Biochemist: Which surface of the target does this nanobody cover?

Structural biologist: A helix and a neighboring strand of a DUF3107 domain-containing protein from Corynebacterium. All structures and outcomes here are computed, not measured.

Biochemist: The target sequence is: MQIKIGFTHNTRELQITSEKTQDEVLDQVRSFLADTNPAGTLELEGLKGTRHIVLREHVAYVEVGSASQGTVGFL

The starting nanobody, numbered sequentially along its chain, is: QVQLVESGGGLVQAGGSLRLSCAASGRSSDLFATGWFRQAPGKEREIVGAINVLTDRTYYADSVRGRVTISRDYAQNTVYLQMNSLKPEDTAVYYCAASSRLYARPTTRPEEYNYWGQGTQVTVSS

Modelled complex:
């Protein structure tokens, strides 16, 4: 599934294809967004063991891929 | 595509209460942020309040501070805006908005939302 990261200082998004489940990624993102330490990082695994590391202070938003089938709902 | 439908608007006397509803439907992603906006005649659309459902953080505009509450009903796929102590100045079209993006800060700007409802009229009489 796809993860997109938007940055405060750049209009380009970082796109990551993850083999993890949406729930696994959301747990990482929840912890990352809940912590306010500007030196904090989010590390996400892409395909073939690639790793993407971003600084909290650079992140404007995260978008986690969702089910393409089924009823929409507020989480 | 996600569709958002507001309901619960209407005419209410000053000092009264009103609960707006926003129902989501369609083939869609999960919605991680919900906001309520309003637009009075001749004015710009303004934030009323927002909730980030992943962090449970909320924001309410100063003009409605202490008078509104956003809540959710998972069983009905519905988000509510409870408005109390209504004033004539609260007269506006109220819009539900939602985003598939998760922001670290409250999502108070309209461009941060990628899904919008058609609006529901709230009229507060003196």
């Amino acid at each position: 599934m796809q993860i997109k990261i938007g940055f405060t200082h750049n209009t380009r998004e970082l796109q990551i294809t993850s083999e993890k489940t949406q729930d696994e990624v959301l747990d990482q993102v929840r912890s990352f967004l809940a912590d306010t330490n500007p030196a904090g990082t989010l590390e996400l695994e892409g395909l073939k063991g690639t790793r993407h590391i971003v600084l909290r202070e650079h992140v404007a938003y995260v978008e986690v891929g969702s089910a393409s089938q089924g009823t929409v709902g507020f989480l | 595509q996600v569709q958002l439908v507001e309901s619960g608007g209407g005419l209410v006397q000053a000092g009264g209460s009103l609960r707006l509803s926003c129902a989501a439907s369609g083939r869609s992603s999960d919605l991680f942020a919900t906001g309520w906006f309003r637009q009075a005649p001749g004015k710009e659309r303004e934030i009323v309040g927002a909730i980030n459902v992943l962090t449970d953080r909320t924001y309410y505009a100063d003009s409605v501070r202490g008078r509104v509450t956003i809540s959710r009903d998972y069983a009905q796929n519905t988000v509510y805006l409870q408005m109390n102590s209504l004033k004539p100045e609260d007269t506006a079209v109220y819009y539900c908005a939602a985003s598939s993006r998760l922001y670290a800060r409250p999502t108070t700007r309209p461009e941060e939302y990628n899904y919008w409802g058609q609006g529901t009229q709230v009229t507060v009489s003196s």

Does binding get better or worse with S100->R and A104->V together?

Structural biologist: Better, most likely. In CDR3, R100 lies against target E63, giving up serine's hydrogen bond to it. Where A104 only grazed the target, V104 packs against target V59 and forms a backbone hydrogen bond with A60. Binder L54 also gains contacts with the helix. Valine suits strand pairing, but neither replacement can be credited alone. Both enter the current lead.

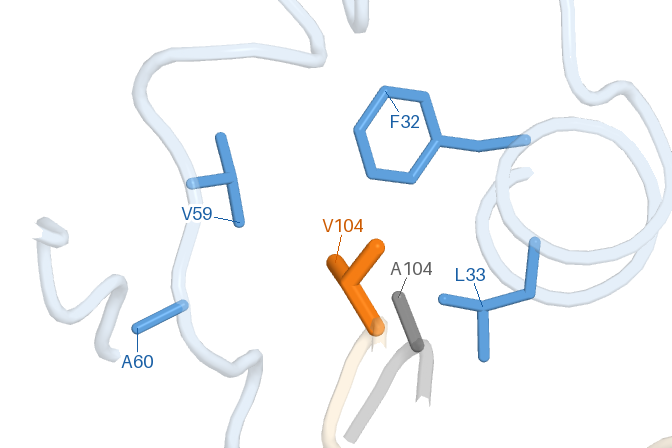
A104->V beside target F32, L33, V59 and A60, with the old side chain gray, the new one orange and target residues blue. In every panel, a dashed line is a polar contact in that particular model; the text goes by what most predictions agree on, which may be fewer bonds.

Biochemist: What is your verdict on D30->M in CDR1: help, hindrance or neither?

Structural biologist: Neither, the predictions say. Aspartate skims target Q22, V64 and S66, while methionine rests against Q22 and L75. That extra packing brings no evident benefit, so D30 stays.

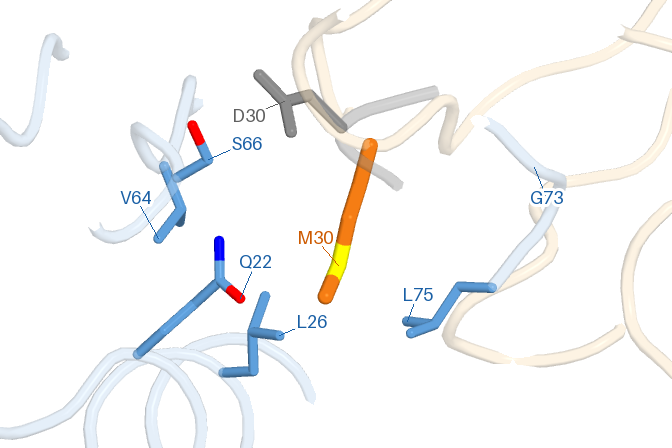
D30->M near target Q22, V64, S66 and L75.

Biochemist: Is the R57->V design a stronger or weaker binder than the current lead?

Structural biologist: About on par, as modelled. This CDR2 arginine hydrogen-bonds to the backbone of target L33 and A34 and leans on A34. Valine makes no lasting contact, so those interactions seem dispensable. The lead keeps R57.

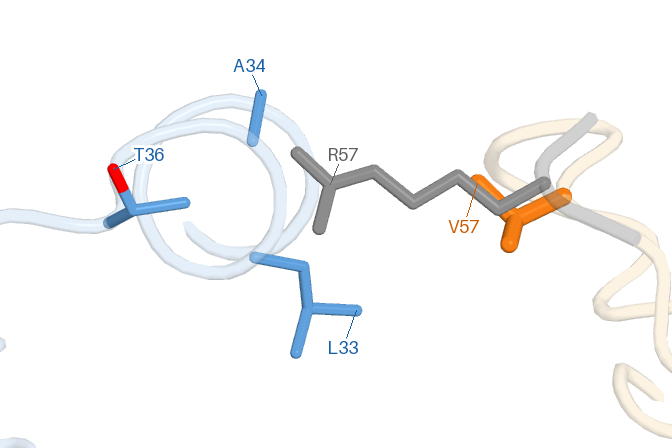
R57->V near target L33, A34 and T36.

Biochemist: Explain what R105->N does to binding.

Structural biologist: It is predicted to impair it. Neither residue at this CDR3 position touches the target consistently, yet binder L54 loses its packing against target L26 and V29. The effect may be indirect, through the loop's shape or charge.

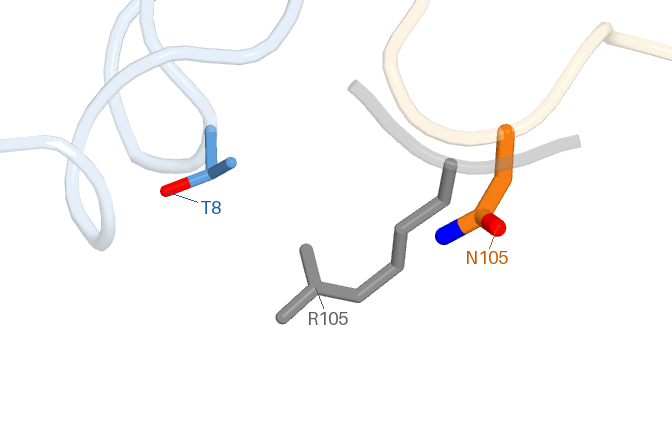
R105->N with target T8.

Biochemist: In what direction, if any, do F32->V and L102->S move binding?

Structural biologist: Downward, by prediction. In CDR1, F32 packs against target L26, which valine hardly reaches. In CDR3, S102 keeps the backbone hydrogen bond with target V62 but loses leucine's contact with target L33. Both reduce hydrophobic cover on the helix, and either could be responsible.

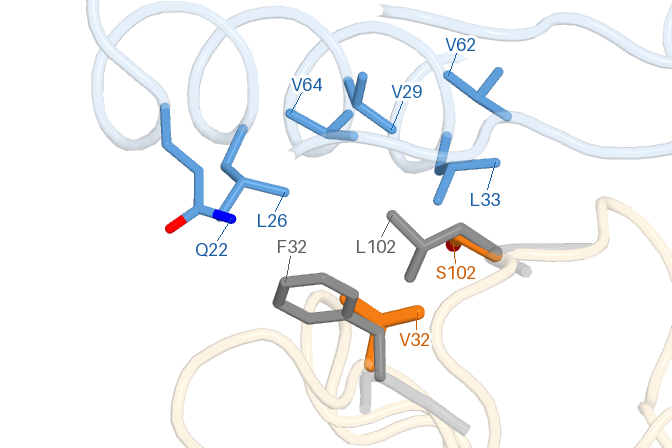
F32->V and L102->S near target L26, L33 and V62.

Biochemist: Is binding better or worse with R101->V?

Structural biologist: Most likely far worse. This CDR3 arginine forms salt bridges with target E13 and E63 and lies against Y61 and E63. With valine, the nanobody cannot be placed reliably. A short, neutral side chain presumably cannot replace one that reaches two carboxylates.

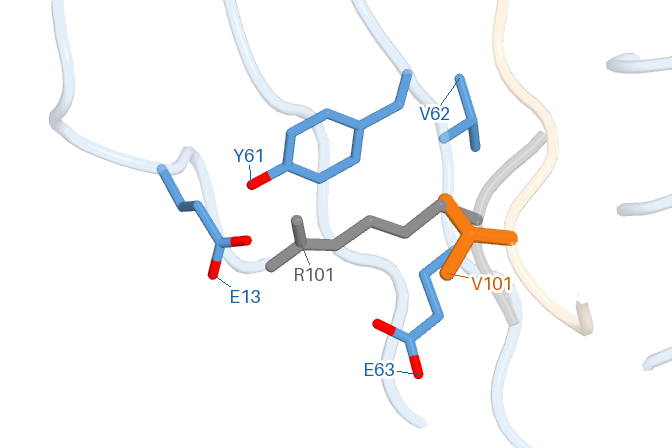
R101->V near target E13, Y61 and E63.

Biochemist: Does L54->R help or hinder?

Structural biologist: It is a large predicted hindrance. From CDR2, leucine nestles against target L26, V29 and R30, with a backbone hydrogen bond to R30. Arginine only brushes L26 and R30. A positive charge probably sits poorly on a hydrophobic patch bordered by another arginine.

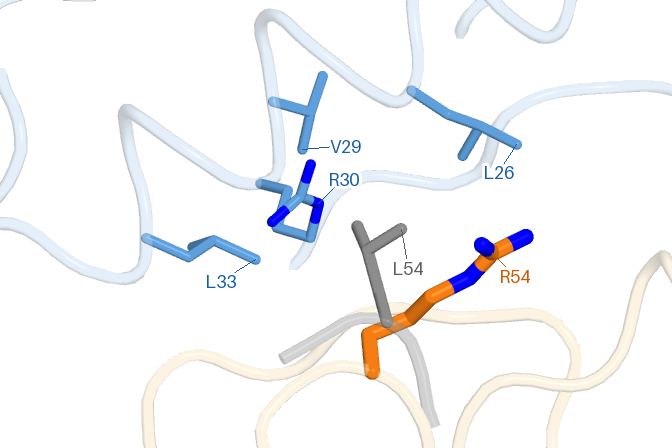
L54->R beside target L26, V29 and R30.

Biochemist: Is the D30->E design stronger or weaker?

Structural biologist: Neither; its expected binding matches the current lead's. Glutamate only glances off target Q22 and L75, and binder L54 loses its packing with target L26 at no clear cost. As with methionine, position 30 looks tolerant.

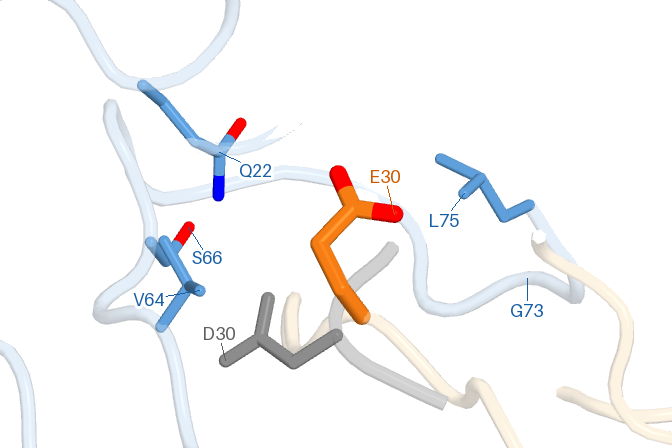
D30->E near target Q22, V64, S66 and L75.

Biochemist: What do L54->F and L102->P do together?

Structural biologist: They severely impair predicted binding, and no dependable binding arrangement emerges. Phenylalanine may be too bulky for leucine's place on the helix. Proline lacks an amide hydrogen and restricts the backbone, which could upset pairing with target V62. Their effects cannot be separated.

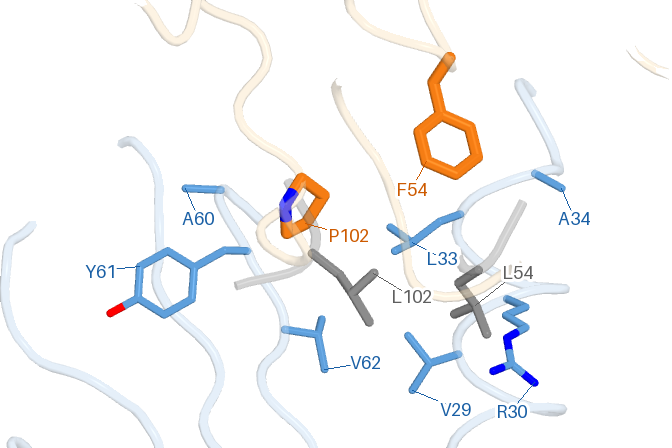
L54->F and L102->P near target V29, R30, L33 and V62.

Biochemist: Which way does R27->Q move binding?

Structural biologist: It stays put in the predictions. This CDR1 arginine hydrogen-bonds to target S68, whereas glutamine finds no regular partner. That bond apparently matters little, and the lead is unchanged.

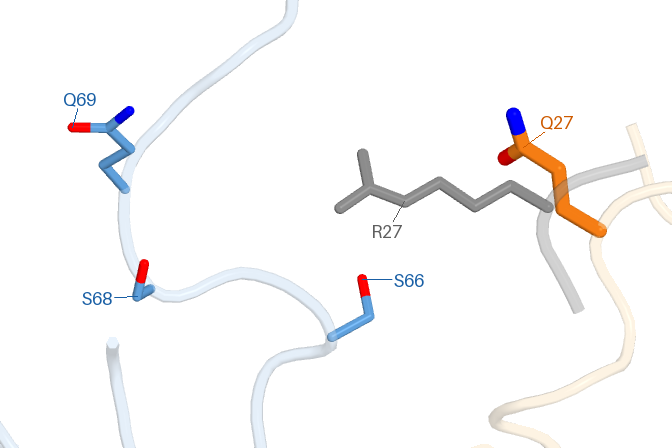
R27->Q near target S66, S68 and Q69.

Biochemist: Does binding get worse or better with L54->I plus Y103->S?

Structural biologist: Far worse, most likely, with no trustworthy placement on the target. Serine removes the CDR3 ring that lies against target Y61. Isoleucine stays hydrophobic but branches nearer the backbone, possibly altering the fit to the helix. Either or both could matter.

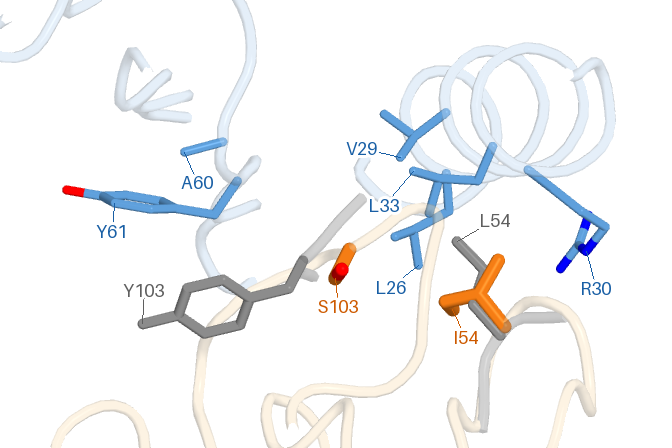
L54->I and Y103->S, laid onto the earlier design's pose, near target L26, V29, R30 and Y61.

Biochemist: And your verdict on Y103->K alone?

Structural biologist: A large hindrance, as computed. Lysine still lies against target Y61, but binder L54 loses its packing with target L26 and V29. A flexible, charged chain seems a poor substitute for a flat ring, which may help seat the whole nanobody.

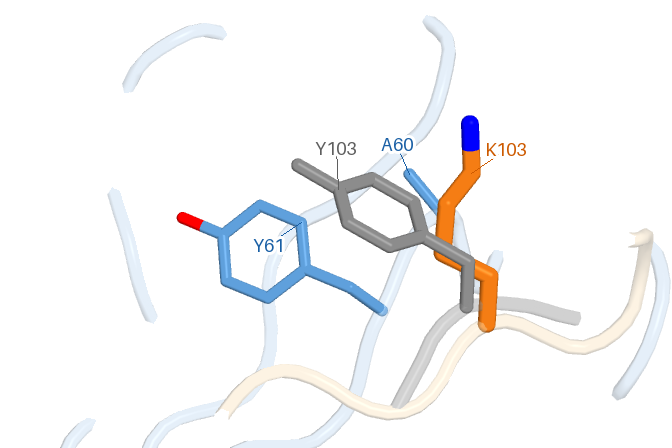
Y103->K beside target A60 and Y61.

Biochemist: Is the A33->S design stronger or weaker than the current lead?

Structural biologist: Stronger, by prediction. Neither alanine nor serine at this CDR1 position makes a persistent target contact, so the contacts leave the gain unexplained. The hydroxyl might steady the nanobody's own loops. S33 joins R100 and V104 in the current lead.

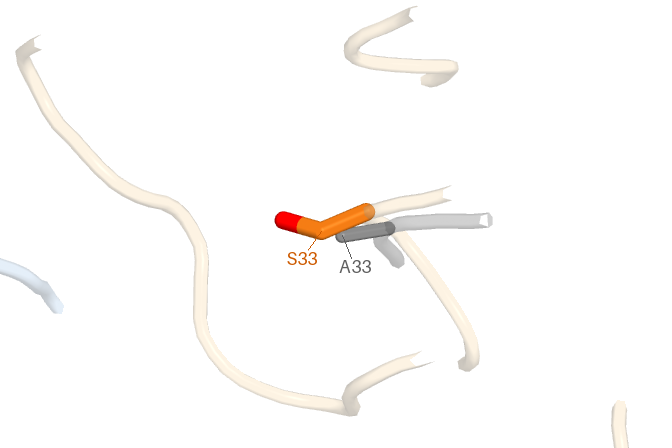
A33->S, with no target residue close enough to be drawn.

Biochemist: Explain the effect of D30->A with L54->E.

Structural biologist: They impair modelled binding. Binder position 30 has no lasting contact before or after. E54 packs against target R30 and forms a salt bridge with it, but loses leucine's contacts with L26 and V29. Binder R57 loses its hydrogen bond to target A34, while V104 gains packing with target A60. Given position 30's tolerance, I suspect the salt bridge fails to repay the lost hydrophobic contact.

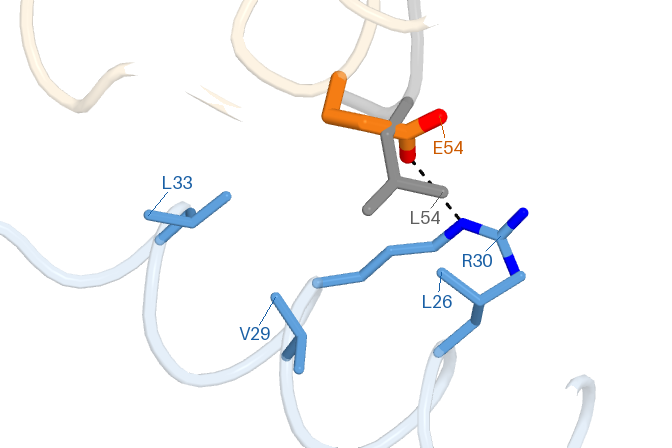
L54->E beside target L26, V29 and R30.

Biochemist: In what direction does Y103->L take binding?

Structural biologist: Steeply downward, in the predictions. Leucine scarcely reaches target A60 and Y61, and the nanobody shifts. Binder L102 gains packing with target V29 and V62, and V104 with target A60, while L54 loses target V29. Since lysine also falls short, tyrosine's ring or hydroxyl probably supplies something beyond nonpolar bulk.

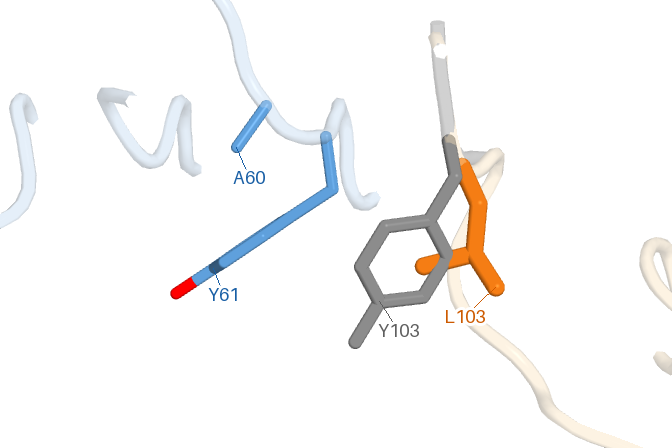
Y103->L beside target A60 and Y61.

Biochemist: Is binding better or worse with R27->Y and V104->F?

Structural biologist: Worse, most likely. Binder position 27 swaps a faint contact with target Q69 for one with T71. F104 packs against target F32, L33, R56 and V59 but loses the backbone hydrogen bond with A60, and binder R101 loses its salt bridge to target E13. The larger ring may displace CDR3 from the strand, though this design does not isolate it.

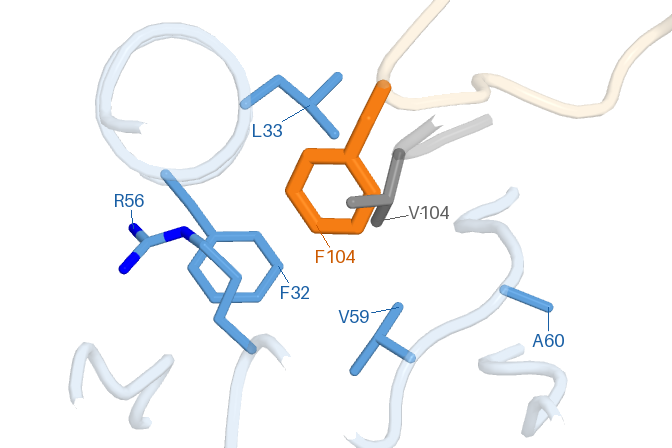
V104->F among target F32, L33, R56, V59 and A60.

Biochemist: Which design is best overall?

Structural biologist: The one carrying A33->S, S100->R and A104->V. It is predicted to bind far better than the start, with a confidently modelled interface.

Its sequence is: QVQLVESGGGLVQAGGSLRLSCAASGRSSDLFSTGWFRQAPGKEREIVGAINVLTDRTYYADSVRGRVTISRDYAQNTVYLQMNSLKPEDTAVYYCAASRRLYVRPTTRPEEYNYWGQGTQVTVSS

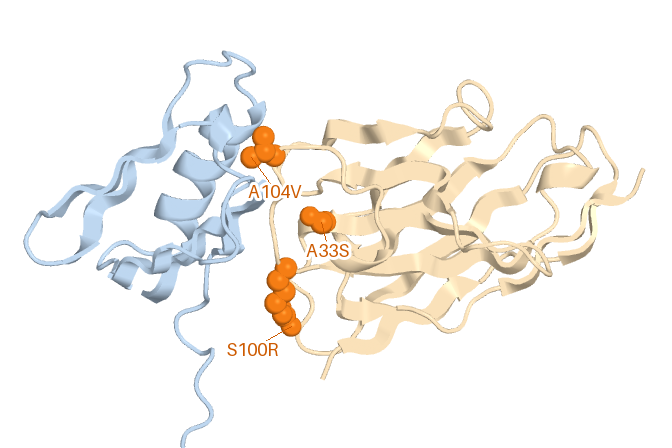
The whole final complex, with the target pale blue, the binder pale orange and the side chains that differ from the start as orange spheres.

Biochemist: What does this target want from a binder?

Structural biologist: The predictions favor a CDR3 that pairs with the target's strand, through backbone hydrogen bonds from L102 to target V62 and from V104 to target A60. They favor arginine at 101 to reach target E13 and E63, and tyrosine at 103 against target Y61. The helix suits hydrophobic side chains, especially binder L54 against target L26, V29 and R30. Binder F32 and L102 add cover, though neither is changed alone.

They also favor the pairing of R100 with V104, along with S33 and R105, which make no steady target contact. Binder positions 27, 30 and 57 look tolerant. The predictions argue against charge at 54, valine at 101 and giving up tyrosine at 103, and more tentatively against proline at 102 or a bulky ring at 104.